Researcher: The binder covers two helical stretches and adjoining loops on a bacterial HMA domain-containing protein.

Target: MQPISKYIIFFMMFSGLAFGQSVNINGQKVDVGQEDLVFQVKGLVCSFCAHGLQKGLSKLKFVDKKKYTKGIHTDINHQYVVVGLKKGEEINVDDAIDVITDAGYEVSKFYTNPSGSELKVTERKKDAK

Starting minibinder: DEERYRRYRKEFYRRIIRILYMIMQILDRMGQRIIREIEKEGESERSRREKERVKDIFWIIFRILRRIILFLEREID

Folding the sequences together gives this model.
């Protein structure tokens, strides 16, 4: 019994540190890694809209184009965008939000995992009219 | 009476938004059909560039429609 309890304690500690953090976005579990920036984009439901966002976001300096598709993954079924981040590069979330809002969308929430072990959720309010 | 007018305006805007989403869905299906027709020509650099140009054109159209939808959605709130 002693070896089993040792493994249970180790597994619980390891699980908290080793497993990625995830969030449920419109019914899908989305993993958020330390080098991911995930946007929940209300109204992102067409393939050509996703194409335009991908091109615009891929141009940002802090985007690692080797990740996903030219740095960006879009999901029009669950209305989210994942931005692959360069390691060690300063991230300008406002620049990414500007690309998304310039396309005619609102960012309701975005997610980061800067520590690698704790999900950070930021909710945005709609712009004042 | 004030609440009635506000409710009527919101319902009218919701109807317009619904129509705009329907138009976007029709255009999205049309654009995908055009892409599939280009793909029947085979895989070439010309075919790839043609597909990219079609995607860019539809992106411009959808960007305009999305901005109108966003404006109307803000008017409801």
């Amino acid at each position: 019994m002693q070896p089993i309890s040792k493994y249970i304690i180790f597994f619980m500690m390891f699980s908290g540190l080793a497993f990625g953090q995830s969030v449920n976005i419109n019914g899908q579990k989305v993993d958020v890694g330390q080098e991911d920036l995930v946007f929940q984009v209300k109204g992102l439901v067409c393939s050509f809209c996703a194409h335009g966002l991908q091109k615009g976001l891929s141009k940002l300096k802090f985007v690692d184009k080797k990740k996903y598709t030219k740095g960006i993954h879009t999901d029009i079924n669950h209305q989210y965008v994942v931005v692959g981040l360069k390691k060690g590069e300063e991230i300008n979330v406002d620049d990414a939000i500007d690309v998304i809002t310039d396309a005619g969308y609102e960012v309701s929430k975005f997610y980061t995992n800067p520590s690698g072990s704790e999900l950070k959720v930021t909710e945005r309010k709609k712009d004042a009219k | 009476d004030e609440e009635r007018y506000r409710r009527y305006r919101k319902e009218f805007y919701r109807r317009i938004i619904r129509i705009l989403y329907m138009i976007m869905q029709i255009l999205d299906r049309m654009g995908q059909r055009i892409i599939r027709e280009i793909e029947k020509e085979g895989e070439s650099e010309r075919s790839r560039r043609e597909k990219e140009r079609v995607k860019d054109i539809f992106w411009i159209i959808f960007r305009i429609l999305r901005r109108i939808i966003l404006f109307l959605e803000r008017e409801i709130d």

What lies on that surface?

Modeller: The target's F48 sits between the binder's two helices, with C46, S47, C49 and H51 nearby. The second helix also runs along target D102 to E106. All structures and outcomes here are computed predictions of the interface, not measurements.

Researcher: Binder R66 hydrogen-bonds to the target's G104 backbone and rests on Y105, while R74 pairs with target E106 and D127. What's the binding outcome of R66K with R74G?

Modeller: A predicted reduction, with no reliable pose. Lysine has less reach, and glycine cannot form salt bridges, so either could contribute.

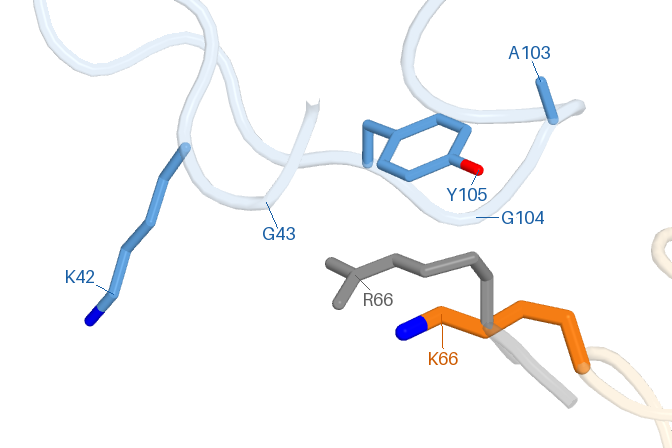
R66K near target G104 and Y105, with the old side chain gray, the new orange and target residues blue. These views use one predicted model apiece and draw its polar contacts as dashes; the discussion ignores those that don't recur across predictions.

Researcher: Binder I35 leans on target F48. With I35Y and R66Y, at the G104 contact, is binding tightened or loosened?

Modeller: Loosened, by the look of the prediction, and placement is uncertain. The rings may crowd the interface.

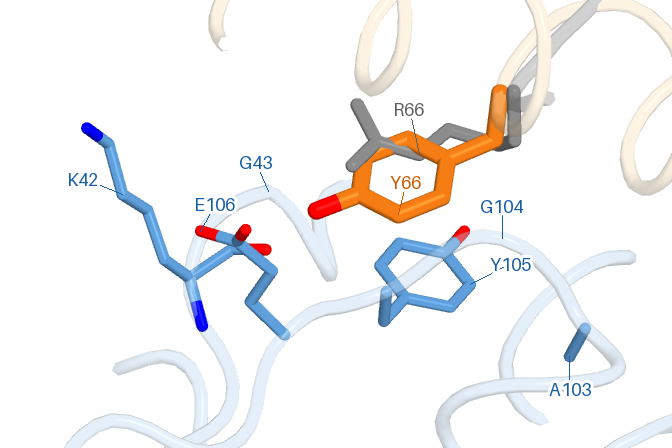
R66Y near target G104 and Y105, overlaid on the parent's pose.

Researcher: Binder G31 grazes target F48, and F58 packs against it. Rank G31M with F58I against the parent sequence.

Modeller: The parent is predicted to bind more strongly. The mutant finds no clear pose, perhaps because the pocket holding F48 is reshaped.

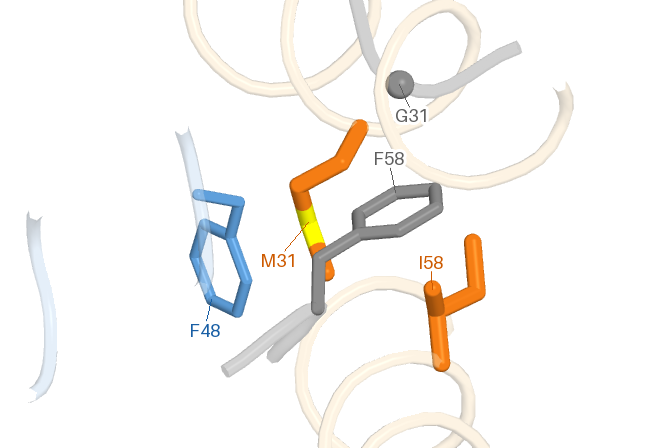
G31M and F58I around target F48.

Researcher: Is I35A, at that same target ring, an upgrade when paired with E75D, which lacks a steady contact?

Modeller: No, a predicted downgrade, with no dependable pose. Alanine probably leaves F48 less covered.

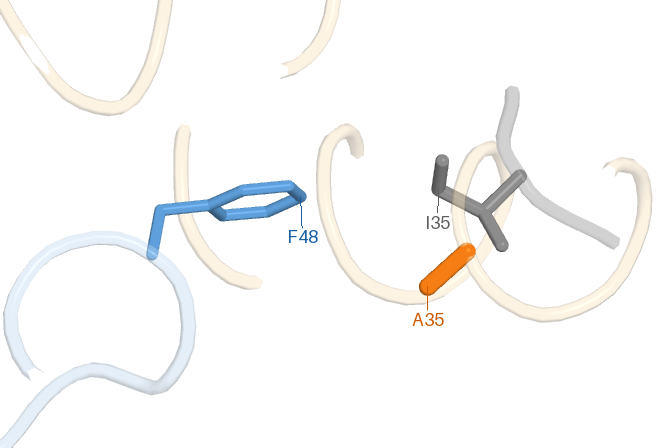
I35A beside target F48, overlaid on the parent's pose.

Researcher: Binder D28 hydrogen-bonds to target S47 and touches C46 and F48. Binder K55 lies against F48 and H51. Estimate the effect of D28Q with K55P.

Modeller: It likely impairs binding, and the pose is unresolved. Proline within a helix is a natural suspect.

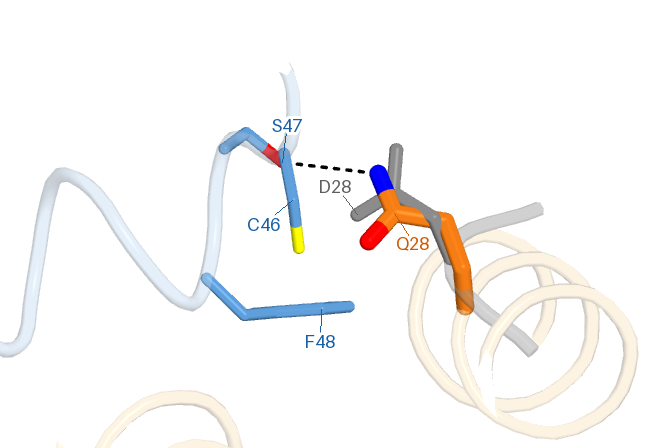
D28Q beside target C46, S47 and F48.

Researcher: Binder R63 hydrogen-bonds to the target's D102 backbone and touches A103. Is R63L with K55E, beside target H51, an improvement or a regression?

Modeller: A predicted regression, without a trustworthy pose. Leucine's side chain cannot make that bond, though the charge reversal may also matter.

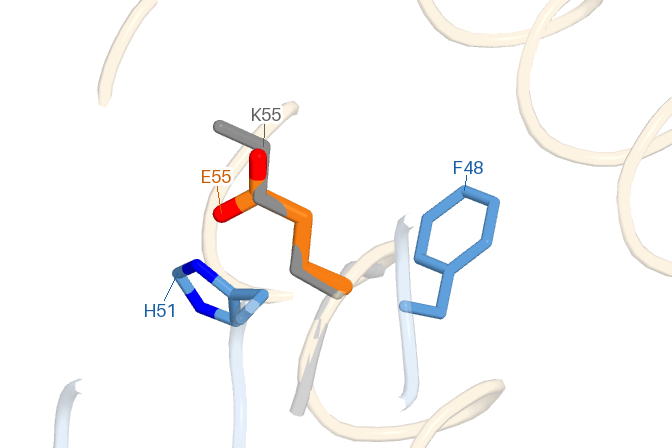
K55E beside target F48 and H51.

Researcher: Binder W59 covers target C49, G52 and A103, and L70 covers G104 and E106. What comes of W59Q with L70Y?

Modeller: Weaker predicted binding and no settled pose. Small target residues leave a shallow surface that probably suits a flat ring better than glutamine.

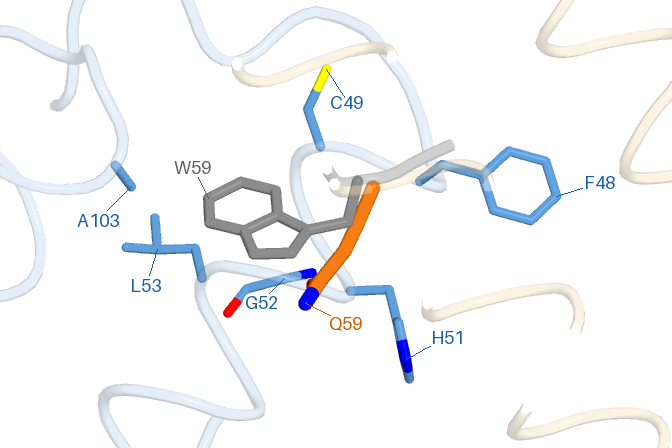
W59Q near target C49, G52 and A103.

Researcher: Binder D56 hydrogen-bonds to target H51 and forms a salt bridge with target K55. Does D56W with D28M, at the S47 contact, tighten or loosen binding?

Modeller: The prediction says loosen, with placement unclear. Tryptophan cannot keep the salt bridge, which may be the cost.

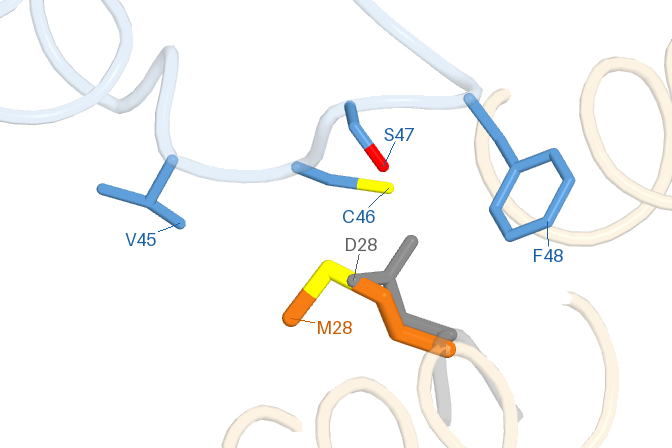
D28M near target C46, S47 and F48.

Researcher: Binder E52 brushes target H51 and K55, while E75 has no steady partner. Which ranks higher, E52V with E75P or the parent sequence?

Modeller: The parent, as modelled, and the mutant has no convincing pose. Such faint contacts explain little, though proline may disturb the helix's end.

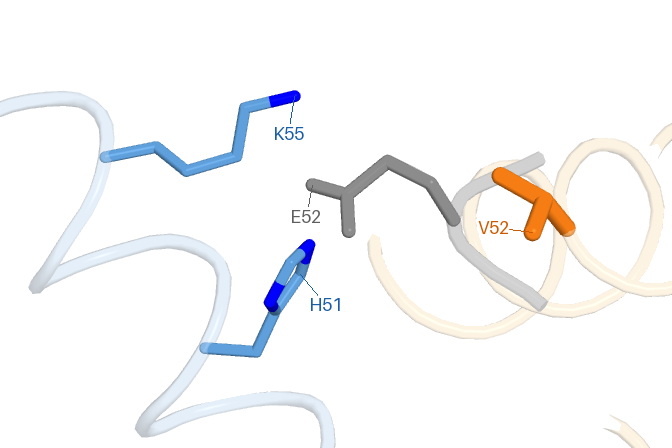
E52V near target H51 and K55, overlaid on the parent's pose.

Researcher: Binder D28 bonds to target S47, and I57 makes no lasting contact. Is D28I with I57E an upgrade?

Modeller: Yes, a large predicted upgrade, and this becomes the parent sequence. I28 packs against target C46, while E57 stays off the interface. The S47 hydrogen bonds go, including binder Q32's, as do R63's contact with target A103 and L70's with E106. Avoiding a buried charge beside C46 may outweigh those losses, but E57 could also help the helix.

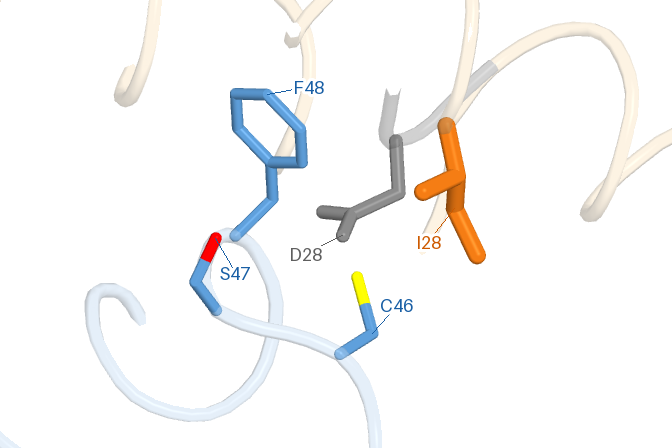
D28I beside target C46, S47 and F48.

Researcher: Binder G31 skims target F48, and binder K55 lies on F48 and H51. Estimate G31N with K55S.

Modeller: It likely impairs binding greatly, with no reliable pose. Serine may be too short to cover the rings, or asparagine may intrude.

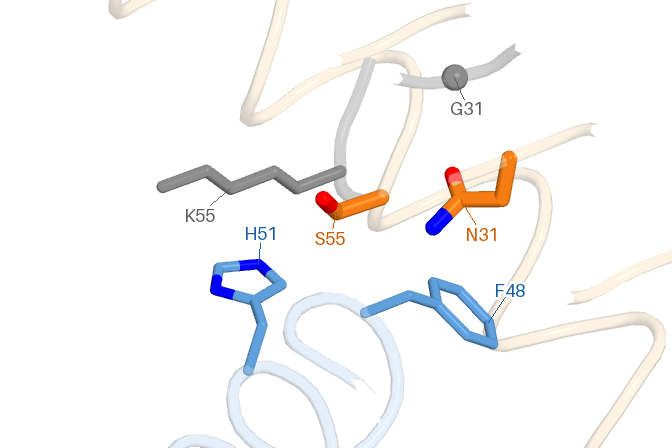
K55S and G31N near target F48 and H51.

Researcher: Binder F62 touches target C46, F48 and C49, and W59 spans C49, G52 and A103. Is W59Y with F62L an improvement or a regression?

Modeller: A large predicted regression. Y59 trades A103 for F48, and L62 loses C46, although binder R63 regains A103. Shrinking both neighbours may leave this patch underfilled.

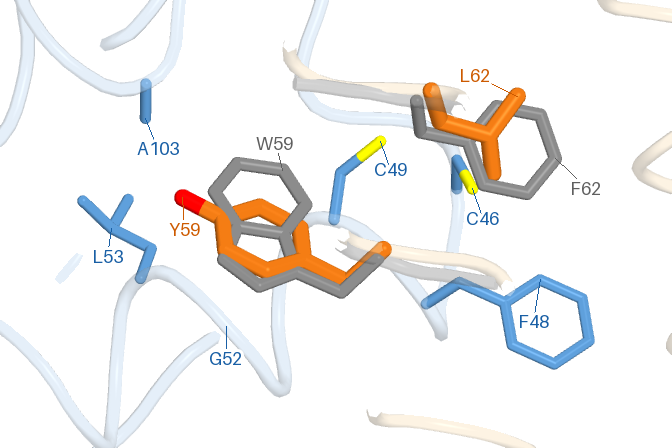
W59Y and F62L near target C46, F48, C49 and A103.

Researcher: Binder D77 only grazes target K129. What's the outcome of D77M with K55E, over target F48 and H51?

Modeller: A predicted reduction. E55 keeps both contacts and adds a hydrogen bond to H51, while M77 has no steady partner. The contacts don't explain the drop, though an acid beside binder D56 may be unfavorable.

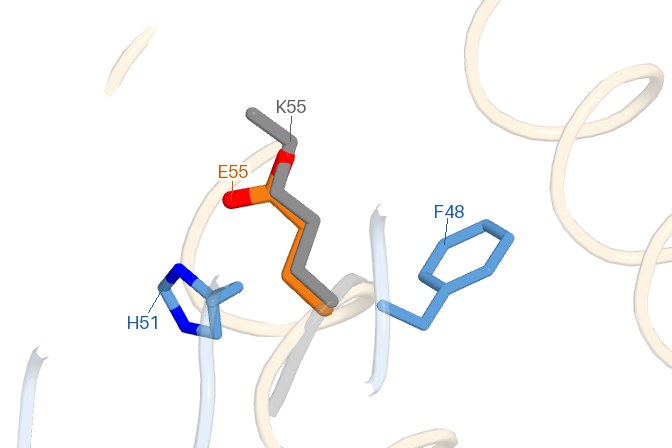
K55E against target F48 and H51.

Researcher: Binder R63 bonds to the target's D102 backbone, and L70 rests on G104. With R63K and L70N, is binding tightened or loosened?

Modeller: Greatly loosened, going by the model. Both new residues scarcely reach those partners, and binder R66 loses its bond to G104. These contacts seem to support one another.

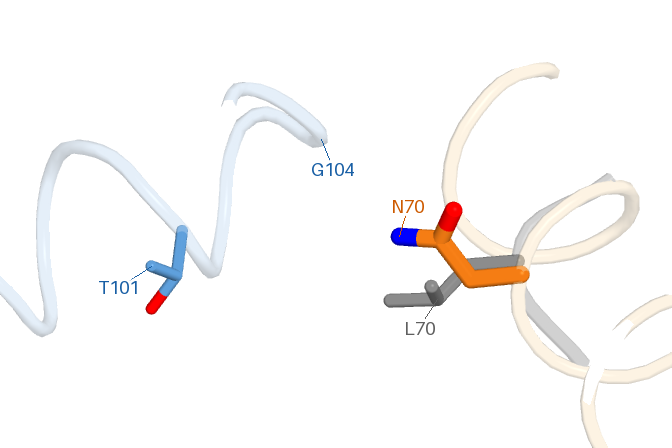
L70N near target T101 and G104, with the old binder overlaid on the new pose.

Researcher: Binder K55 touches target F48 and H51, and F62 touches C46, F48 and C49. Rank K55Y with F62L against the parent sequence.

Modeller: The mutant is predicted to be stronger and becomes the parent sequence. Y55 keeps both contacts and adds S47, while L62 gives up C46. Tyrosine's broad face plausibly suits the two target rings, though neither substitution is isolated.

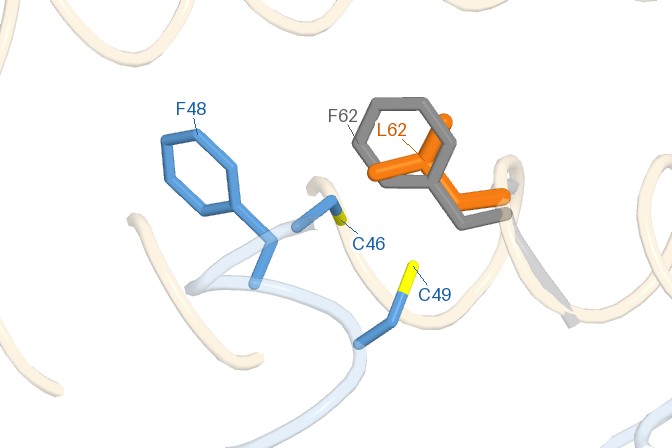
F62L beside target C46, F48 and C49.

Researcher: Binder I60 has no steady contact, and D77 brushes target K126. Is I60L with D77N an upgrade?

Modeller: No, a large predicted downgrade. Neither new residue engages the target, yet binder R63 loses its bond to D102 and L70 leaves Y105. The helix may shift, for reasons the contacts don't reveal.

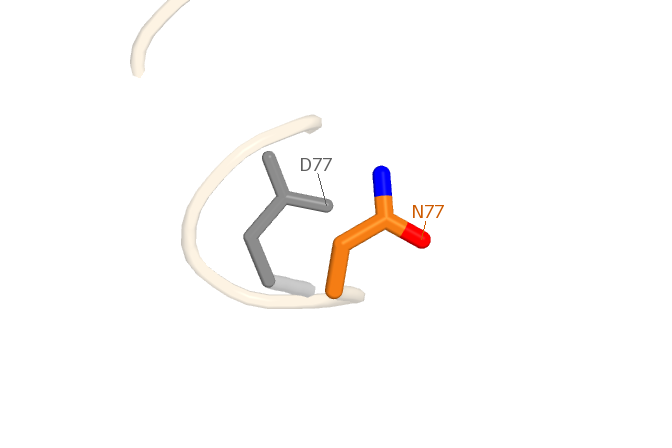
D77N, with the old binder overlaid on the new pose and no target residue close enough to draw.

Researcher: Binder Y55 covers target S47, F48 and H51, and D56 engages target H51 and K55. Estimate Y55R with D56I.

Modeller: It likely impairs binding severely, leaving the pose uncertain. Removing an acid and adding a positive charge near target K55 probably works against it.

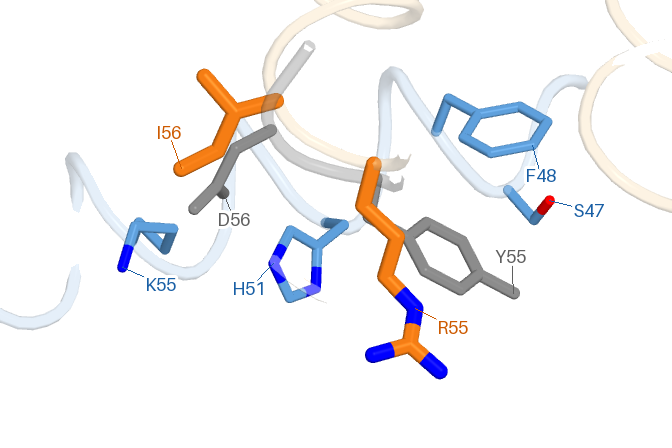
Y55R and D56I near target S47, F48, H51 and K55.

Researcher: Binder E3 makes no steady contact, and W59 lies on target C49, G52 and A103. Is E3S with W59Y an improvement or a regression?

Modeller: Neither; it is predicted to perform on par, and the parent sequence stays. S3 remains uninvolved, Y59 again trades A103 for F48, and binder L70 loses Y105. Y59 with L62 fared badly earlier, so Y55 may be compensating here.

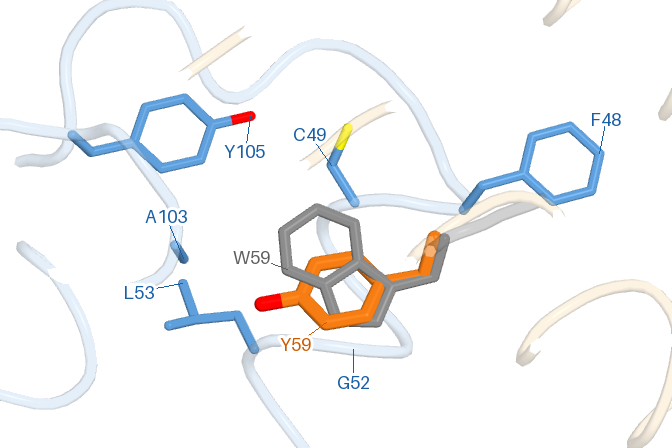
W59Y near target F48, C49, G52 and A103.

Researcher: Binder R63 holds the target's D102 backbone and touches A103, while L70 covers G104 and Y105. What's the outcome of R63H with L70Q?

Modeller: A large predicted reduction, with no dependable pose. Histidine may fall short of the backbone, and glutamine offers less nonpolar surface.

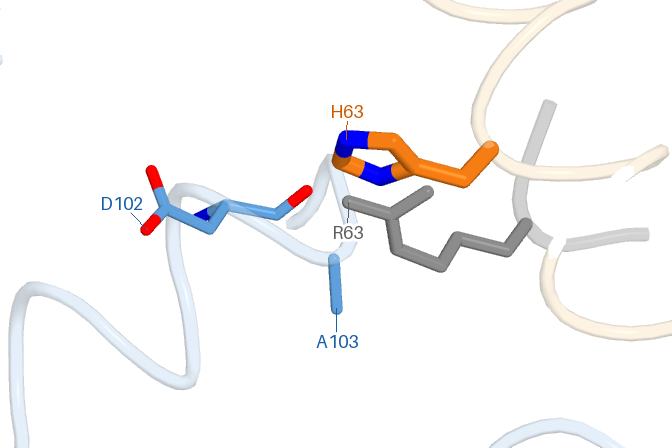
R63H beside target D102 and A103.

Researcher: Which design comes out best overall?

Modeller: The one carrying D28I, K55Y, I57E and F62L. It has a confident modelled interface and is predicted to bind far better than the start.

Final sequence: DEERYRRYRKEFYRRIIRILYMIMQILIRMGQRIIREIEKEGESERSRREKERVYDEFWIILRILRRIILFLEREID

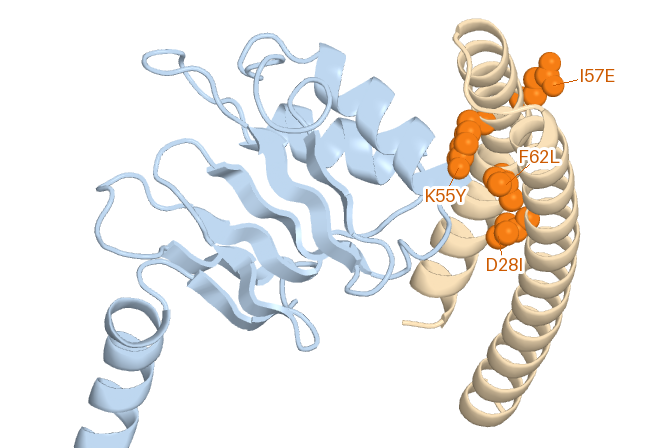
The final complex, with the target pale blue, the binder pale orange and changed side chains as orange spheres.

Researcher: What does this target want from a binder?

Modeller: The predictions favor a largely nonpolar pocket around target F48, built from binder I28, I35, Y55, F58 and L62, with Q32 alongside. Binder position 59 suits an aromatic ring over target C49 and G52, with tyrosine tolerated in only one setting. Acids at binder 52 and 56 complement target H51 and K55. Binder arginines 63, 66 and 67 reach backbone oxygens at target D102 and G104, with L70 covering G104 and Y105.

Since substitutions come in pairs, individual preferences are inferences. Still, the predictions argue against shortening R63 or R66, removing the acid at 56, making 70 polar, enlarging G31 or putting proline in the helices. They also favor overall fit above any single hydrogen bond.